Designing a helical minibinder for a Gordonia HNH endonuclease

The target is an HNH endonuclease from Gordonia, possibly a single domain of it: MTVRVHVDLDDLDELVRVLTGVVDDLPAITTDLGAALAEAGIAFGIDPAADVLRPRFADAGRMALDALGAVEAVMREHIMRVDAAGEWLRTADICAKPLAGTRGEGLSQ

The starting binder has 90 residues: DKKKKIKLIIKVIAYFAKDVLGDVEAPLDKKLKDLDKKIEKKGDDDKDEKEVLEKIKEDVEKIKQSIADIKKFLEKFLEALKIFKILIKA

Backbone model:
Amino acid sequence: MTVRVHVDLDDLDELVRVLTGVVDDLPAITTDLGAALAEAGIAFGIDPAADVLRPRFADAGRMALDALGAVEAVMREHIMRVDAAGEWLRTADICAKPLAGTRGEGLSQ
Amino acid sequence: DKKKKIKLIIKVIAYFAKDVLGDVEAPLDKKLKDLDKKIEKKGDDDKDEKEVLEKIKEDVEKIKQSIADIKKFLEKFLEALKIFKILIKA
Repeated sequence: MTVRVHVDLDDLDELVRVLTGVVDDLPAITTDLGAALAEAGIAFGIDPAADVLRPRFADAGRMALDALGAVEAVMREHIMRVDAAGEWLRTADICAKPLAGTRGEGLSQ
Repeated sequence: DKKKKIKLIIKVIAYFAKDVLGDVEAPLDKKLKDLDKKIEKKGDDDKDEKEVLEKIKEDVEKIKQSIADIKKFLEKFLEALKIFKILIKA
């Protein structure tokens, strides 16, 4: 009996692991960026040029943090869907076409 | 040091956009091609598996698009930070 579906699922699991690693790094990057932006924003002085630049810097920083959060949310949703679909395929491969043996192993605990 | 802090921010964002996000684009493209080949090989008897593979392909495409979008945005943000770094020198 072929295990071609099994090999494909190992590749899919590796993709999920790689993408999850990228997504899991985003909260730390977002936190570190937020802290650095806050410190840089304080570093603007009190002169008239600083009054113009400080709010623009803060707006750009907030937009960047929001974009990172949005990417994290979208990536996690689709990674989760891929992982769930992969598990469905793995279960279907176990139950697929061969009539050899019982299918009670998952229920026998 | 204000200038040093801005340099650090630039370095972190550039690393993330170029190395972290950029390094997964080629594997994503390869996986999409592999999924297309597997979907093409499935006949009518494998209709349920074919449908799931197509959904996986759609999700991988959306991940790829999100990566491309944020990478482009972060590159524009890096250019803005370089301008701010110059202004702090004064």

The site is a long, mostly helical surface. The binder's first helix runs past target residues from Asp8 to Ala43, and its second past those from Phe44 to Leu89. All structures and outcomes here are computed predictions, not laboratory measurements. Each step makes substitutions in the template, meaning the best binder so far.

Problem. Will Leu28→His with Lys31→Gln let the binder engage the target more strongly?

Solution. No, less strongly, the prediction says, so the template stays. In the binder's first helix, Leu28 rests on target Leu19, and Lys31 lies across target Leu12 and Leu15. The variant has no reliable placement, but histidine's polarity and glutamine's shorter reach may cover these leucines poorly.

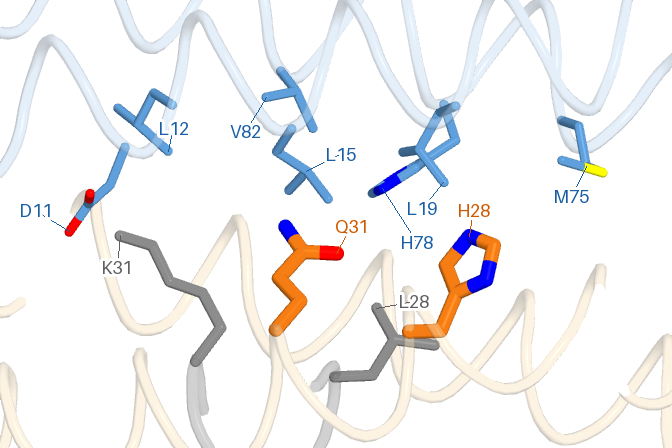
Leu28→His and Lys31→Gln near target Leu12, Leu15 and Leu19, with old side chains gray, new ones orange and target residues blue. These views use one predicted model apiece and draw its polar contacts as dashes; the text goes by what most predictions agree on, which may be fewer bonds.

Problem. If you try Lys31→Ala, Ile56→Phe, Ile63→Val and Ile70→Tyr, what outcome do you anticipate?

Solution. A steep predicted decline, and the set is dropped. The three second-helix isoleucines meet largely nonpolar target surface: Ile56 at Leu12 and Ala85, Ile63 at Leu19, His78 and Ile79, and Ile70 at Ala67, Leu68 and Val71. Two new rings might crowd the interface while the smaller residues leave gaps, though no dependable structure emerges to confirm this.

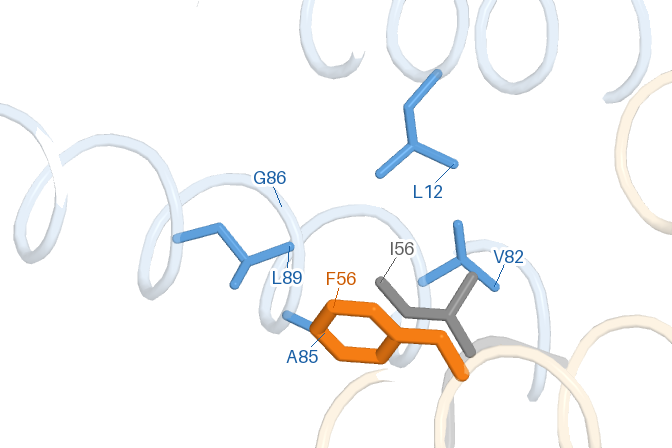
Ile56→Phe, laid onto the template's pose, near target Leu12, Val82 and Ala85.

Problem. Is the variant with Glu49→Leu, Ser66→Phe, Ile70→Lys and Phe84→Glu a stronger binder?

Solution. No, it is predicted to be far weaker and is discarded. Its position on the target is uncertain. Binder Glu49 and Ser66 only graze the target, whereas Ile70 covers target Val71 and Phe84 meets target Phe44 and Phe57. Bringing charges onto these two oily patches is a plausible cause, since burial would strip them of water.

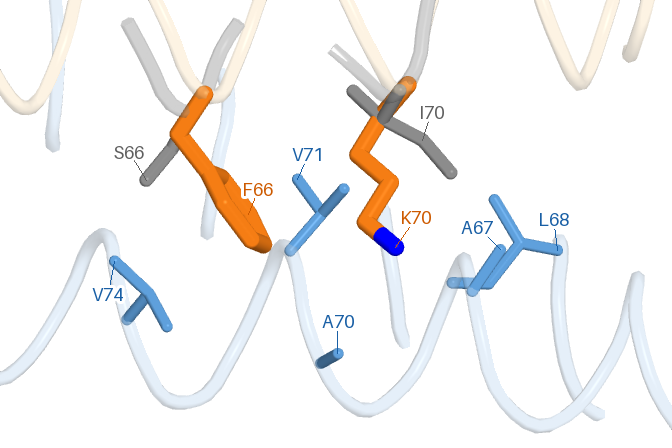
Ile70→Lys and Ser66→Phe near target Ala67, Leu68, Val71 and Val74.

Problem. Where does the variant with Val24→Ile, Asp48→Glu, Ile70→Val and Phe77→Lys land relative to the template?

Solution. Far below it in the prediction, which finds no convincing arrangement, so the template stands. The first two substitutions are conservative and involve marginal contacts. Valine removes a carbon from binder position 70, and lysine puts a charge where Phe77 covers target Ala60, Gly61 and Ala64. Either could disrupt the packing.

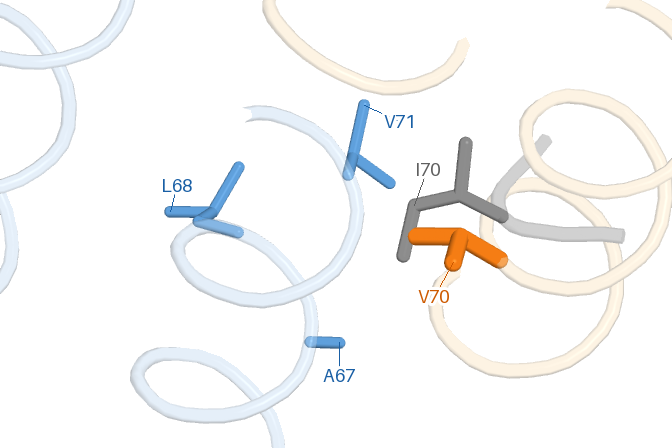
Ile70→Val near target Ala67, Leu68 and Val71.

Problem. Say whether combining Lys2→Ala, Asp59→Trp, Phe77→Val and Phe84→Ile raises binding.

Solution. It does, as modelled, and this becomes the template. Binder Trp59 gives up aspartate's hydrogen bond to target His78 and salt bridge to Arg81, but still lies against both and Val82, where its broad ring may compensate. Binder Ala2 loses a hydrogen bond to the backbone of target Ala43 and reaches Phe44. In the second helix, Val77 meets target Ala60 and Met63, while Ile84 adds target Leu53 and Arg56 to Phe44 and Phe57. The credit belongs to the set as a whole.

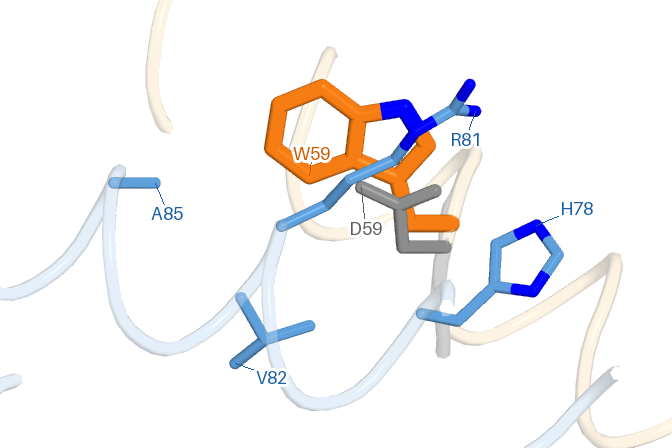
Asp59→Trp near target His78, Arg81 and Val82.

Problem. Will Val12→Phe with Asp45→Lys let the binder engage the target more strongly?

Solution. Yes, more strongly by prediction, and both are kept. Binder Val12 makes no lasting contact, but the longer phenylalanine reaches from the first helix to target Ile29 and Leu33. Loop position 45 has no stable partner before or after. The added nonpolar packing is the likelier explanation, although the pair is not separated.

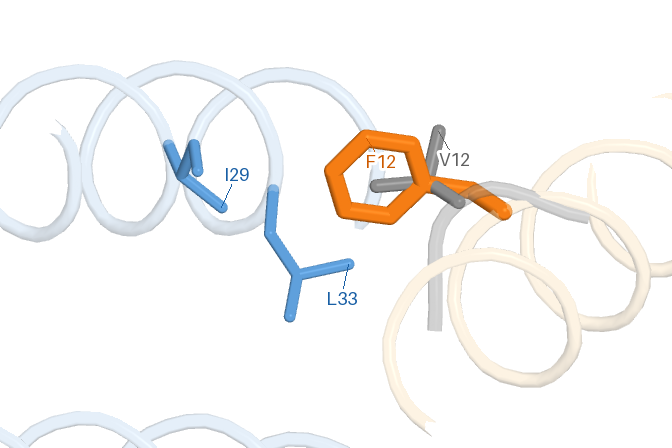
Val12→Phe near target Ile29 and Leu33.

Problem. If you try Lys5→Tyr, Ile67→Val, Ile70→Phe and Ile84→Glu, what do you anticipate?

Solution. A large predicted decline with no trustworthy pose, so none is kept. Binder Lys5 lies along target Glu39, Ala40 and Ala43, and tyrosine lacks its favorable charge. Binder Ile67 only brushes target Met75. A ring at 70 may crowd target Val71, and glutamate at 84 seems ill suited to target Phe57, even with Arg56 nearby.

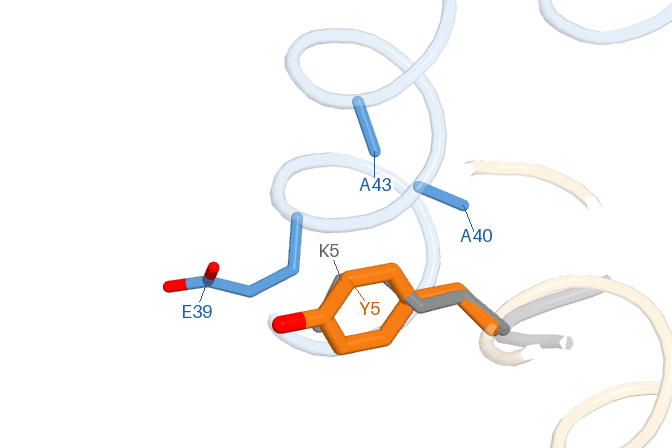
Lys5→Tyr near target Glu39, Ala40 and Ala43.

Problem. Is the Asp23→Phe variant a stronger binder?

Solution. Yes, it is computed to be stronger and becomes the template. The first-helix aspartate has no regular partner, whereas phenylalanine settles on target Val18 and Val22. Nearby, binder Leu21 gains target Val71, and Val24 gains target Leu19 and Met75, though a little packing is lost elsewhere. This lone substitution earns the credit, probably by extending the hydrophobic interface.

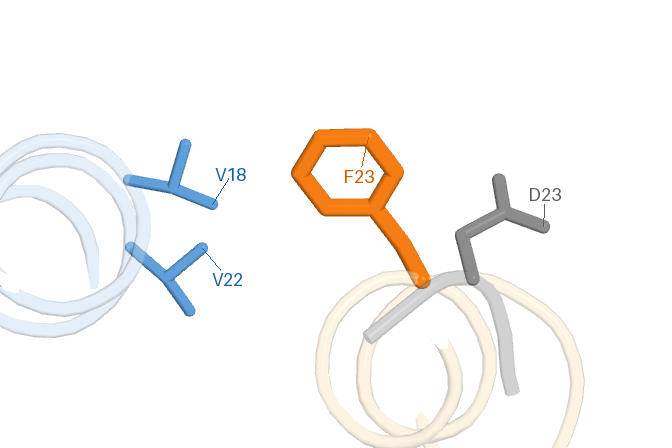
Asp23→Phe near target Val18 and Val22.

Problem. Where does the variant with Lys41→Met, Leu53→Ala, Leu74→Gly and Ile84→Met land relative to the template?

Solution. Far below it by prediction, with no reliable placement, and it is set aside. Binder Lys41 and Leu53 have little contact to lose. Glycine at 74, however, removes the side chain resting on target Ala67 and tends to destabilize helices. Flexible methionine may also fit target Leu53, Arg56 and Phe57 less snugly than isoleucine.

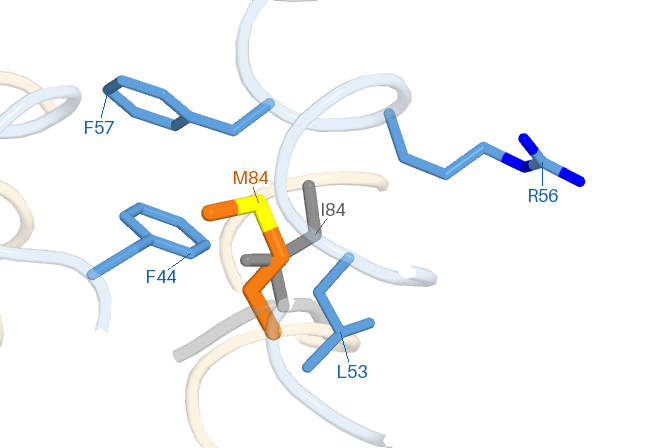
Ile84→Met, laid onto the template's pose, near target Leu53, Arg56 and Phe57.

Problem. Say whether Ile9→Val with Lys38→Ile raises binding.

Solution. It does in the prediction, and both join the template. Binder Val9 keeps target Ala36 and Leu37 but lets go of Phe57. Late in the same helix, Ile38 trades lysine's contact with target Asp8 for His6 and Val7. Binder Phe12, Ile13 and Phe16 gain target Asp32, Ala64 and Ile29, respectively, suggesting that the helix seats better. Either substitution could be responsible.

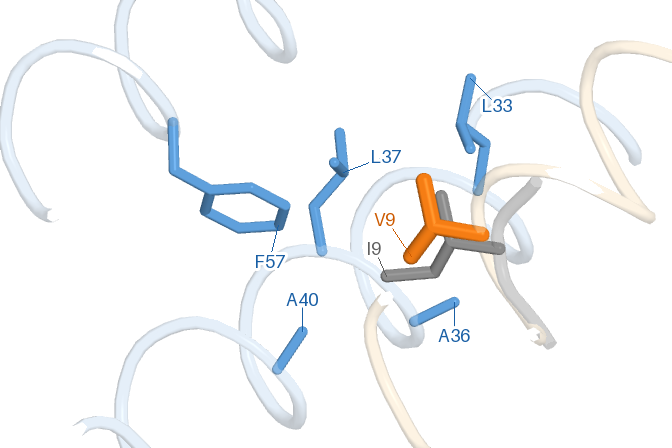
Ile9→Val near target Ala36, Leu37 and Phe57.

Problem. Will Phe12→Met, Leu21→Ala, Leu81→Met and Leu87→Met let the binder engage the target more strongly?

Solution. No, about as strongly in the model, so the template is unchanged. Binder Met12 retains target Asp32 and Leu33 and exchanges Ile29 for Ala36. Binder Met81 still meets target Phe57 and Ala60, and Met87 still meets target Leu53. Methionine seems an adequate nonpolar stand-in here, and the set tolerates Ala21 losing touch with target Val71.

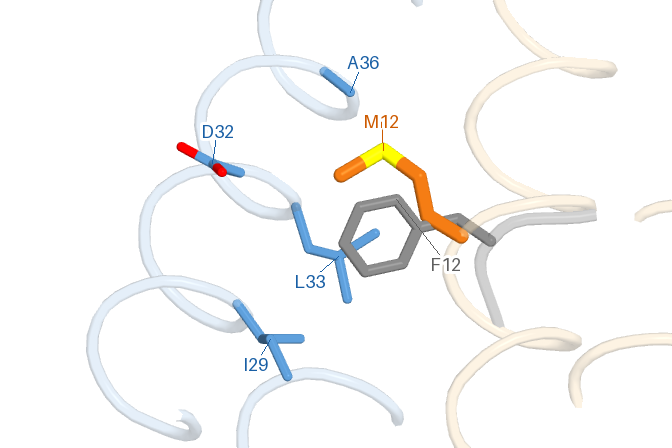
Phe12→Met near target Ile29, Asp32, Leu33 and Ala36.

Problem. If you try Lys45→Thr, what do you anticipate?

Solution. Essentially no predicted change, and lysine stays. Neither side chain holds a consistent target contact from this binder loop. The positive charge therefore looks dispensable, which fits the idea that Phe12 drove the gain when the two arrived together.

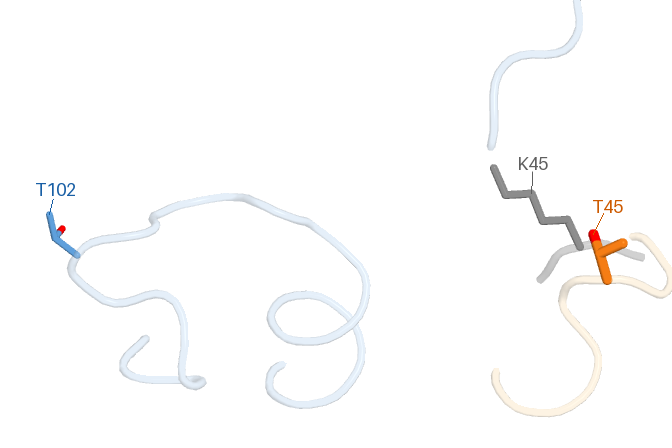
Lys45→Thr with target Thr102.

Problem. Is the variant with Ile13→Arg and Leu21→Ser a stronger binder?

Solution. No, it is modelled as much weaker and is dropped. Binder Ile13 spans target Leu33 and Ala64, and Leu21 touches target Val71, but neither replacement keeps a steady contact. The binder shifts, and its Ala2 and Ile6 lose packing. Because an earlier set tolerates alanine at 21, the bulky, charged arginine is the main suspect, though serine may contribute.

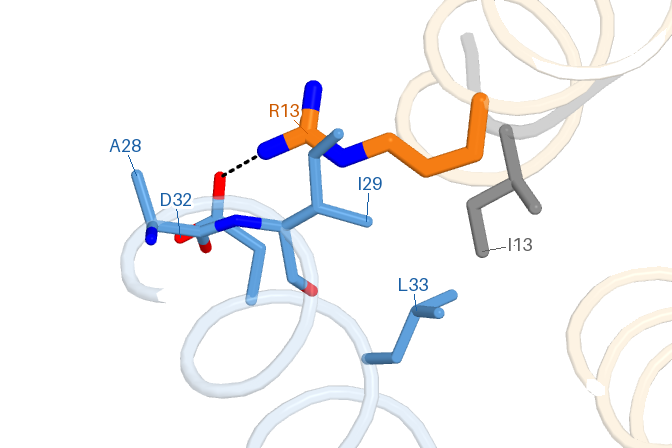
Ile13→Arg, with the old binder laid onto the new pose, near target Ile29, Asp32 and Leu33.

Problem. Where does the variant with Phe73→Leu and Leu87→Phe land relative to the template?

Solution. On par in the prediction, so it is not adopted. Binder Leu73 keeps target Met63 but loses Ala67, and Phe87 only skims target Ala49 and Leu53. Both positions remain hydrophobic, which may be enough, and a new contact between binder Ile63 and target Met75 may offset small losses.

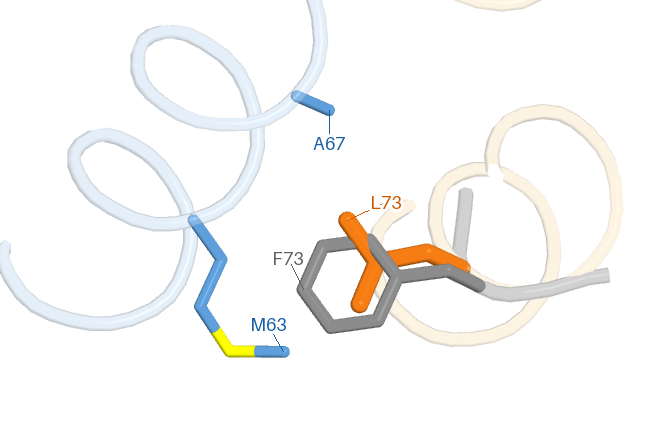
Phe73→Leu near target Met63 and Ala67.

Problem. Say whether Ile6→Phe raises binding.

Solution. It doesn't; it sharply lowers predicted binding, and isoleucine stays. Early in the first helix, binder Ile6 fits against target Phe44 and Phe57. The ring keeps Phe57 but swaps Phe44 for Ala40, and further along, binder Ile13, Leu21 and Phe23 lose contacts. Despite some gains elsewhere, the extra bulk apparently unsettles the helix. Being hydrophobic is not sufficient here.

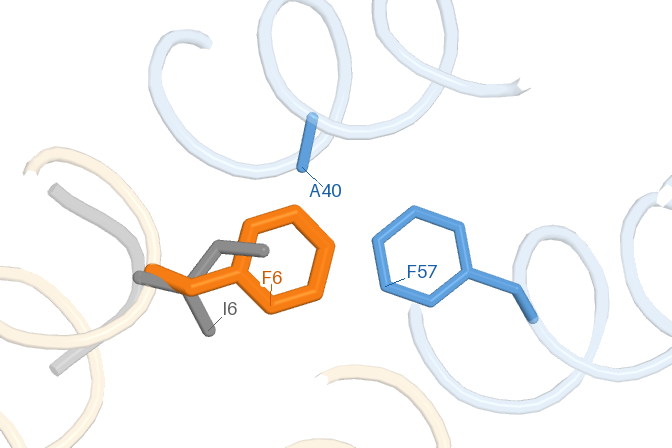
Ile6→Phe, with the old binder laid onto the new pose, near target Ala40 and Phe57.

Problem. Will Glu49→Asp with Ile84→Tyr let the binder engage the target more strongly?

Solution. No, much less strongly by prediction, so both are discarded. Binder Asp49 meets target Leu89, which glutamate only grazes. Binder Tyr84 keeps target Leu53 but loses Arg56 and Phe57, and binder Lys42 loses its hydrogen bond to the backbone of target Val5. A poorly fitting tyrosine is plausible, but the shorter acid may share the blame.

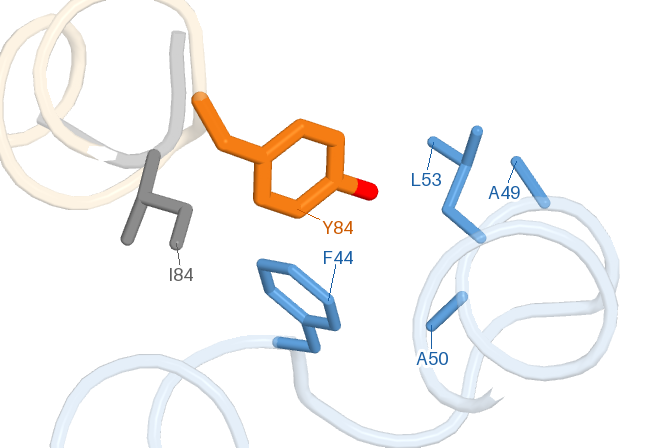
Ile84→Tyr, with the old binder laid onto the new pose, near target Phe44, Ala50 and Leu53.

Problem. If you try Lys55→His with Lys62→Leu, what do you anticipate?

Solution. A large predicted decline, leaving the template as it is. In the binder's second helix, position 55 has no regular partner either way, and Leu62 touches target His78 just as lysine does. Yet the binder shifts, and its Ala2, Lys5 and Ile6 lose contacts around target Ala40 to Phe44. The local contacts do not explain this.

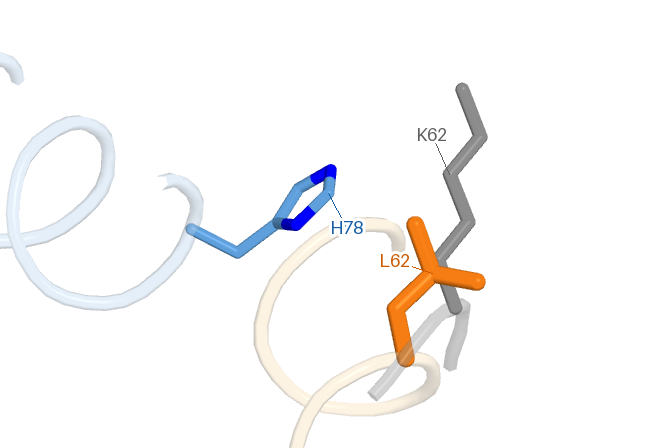
Lys62→Leu near target His78.

The best design is the template left by Ile9→Val and Lys38→Ile, predicted to bind far better than the start: DAKKKIKLVIKFIAYFAKDVLGFVEAPLDKKLKDLDKIIEKKGDKDKDEKEVLEKIKEWVEKIKQSIADIKKFLEKVLEALKIIKILIKA

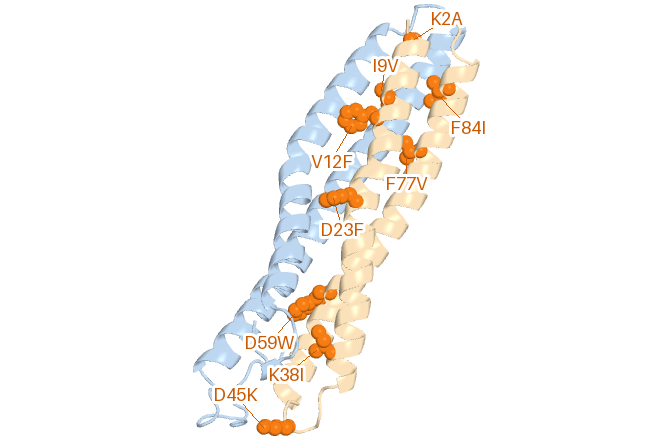
The whole final complex, with the target pale blue, the binder pale orange and side chains that differ from the start as orange spheres.

The predictions favor a long, closely fitted nonpolar face across both binder helices. In the first, they favor isoleucine at 6 against target Phe44 and Phe57, isoleucine at 13 against target Leu33 and Ala64, and phenylalanine at 23 over target Val18 and Val22. Position 12 suits a large nonpolar residue that reaches target Leu33. Binder Val9, Phe16, Leu28 and Ile38 extend this face, while Lys5 and Lys31 pair with target Glu39 and Asp11.

In the second helix, the favored design has tryptophan at 59 over target His78, Arg81 and Val82, with branched aliphatic residues at 56, 63, 70, 74, 77 and 84. Isoleucine at 70 meets target Val71, and at 84 it meets target Leu53, Arg56 and Phe57. These preferences are less certain because they come from grouped substitutions. Binder positions 73, 81 and 87 appear to accept other hydrophobic residues, and loop position 45 takes lysine or threonine equally well.

The predictions argue against a phenylalanine at 6 and, more tentatively, against charges at 13, 70, 77 or 84, glycine at 74, and replacing Ile70, Ile84 or the Lys55 and Lys62 pair. Added bulk looks most promising where a side chain falls short of nonpolar target surface, and risky where the fit is already close.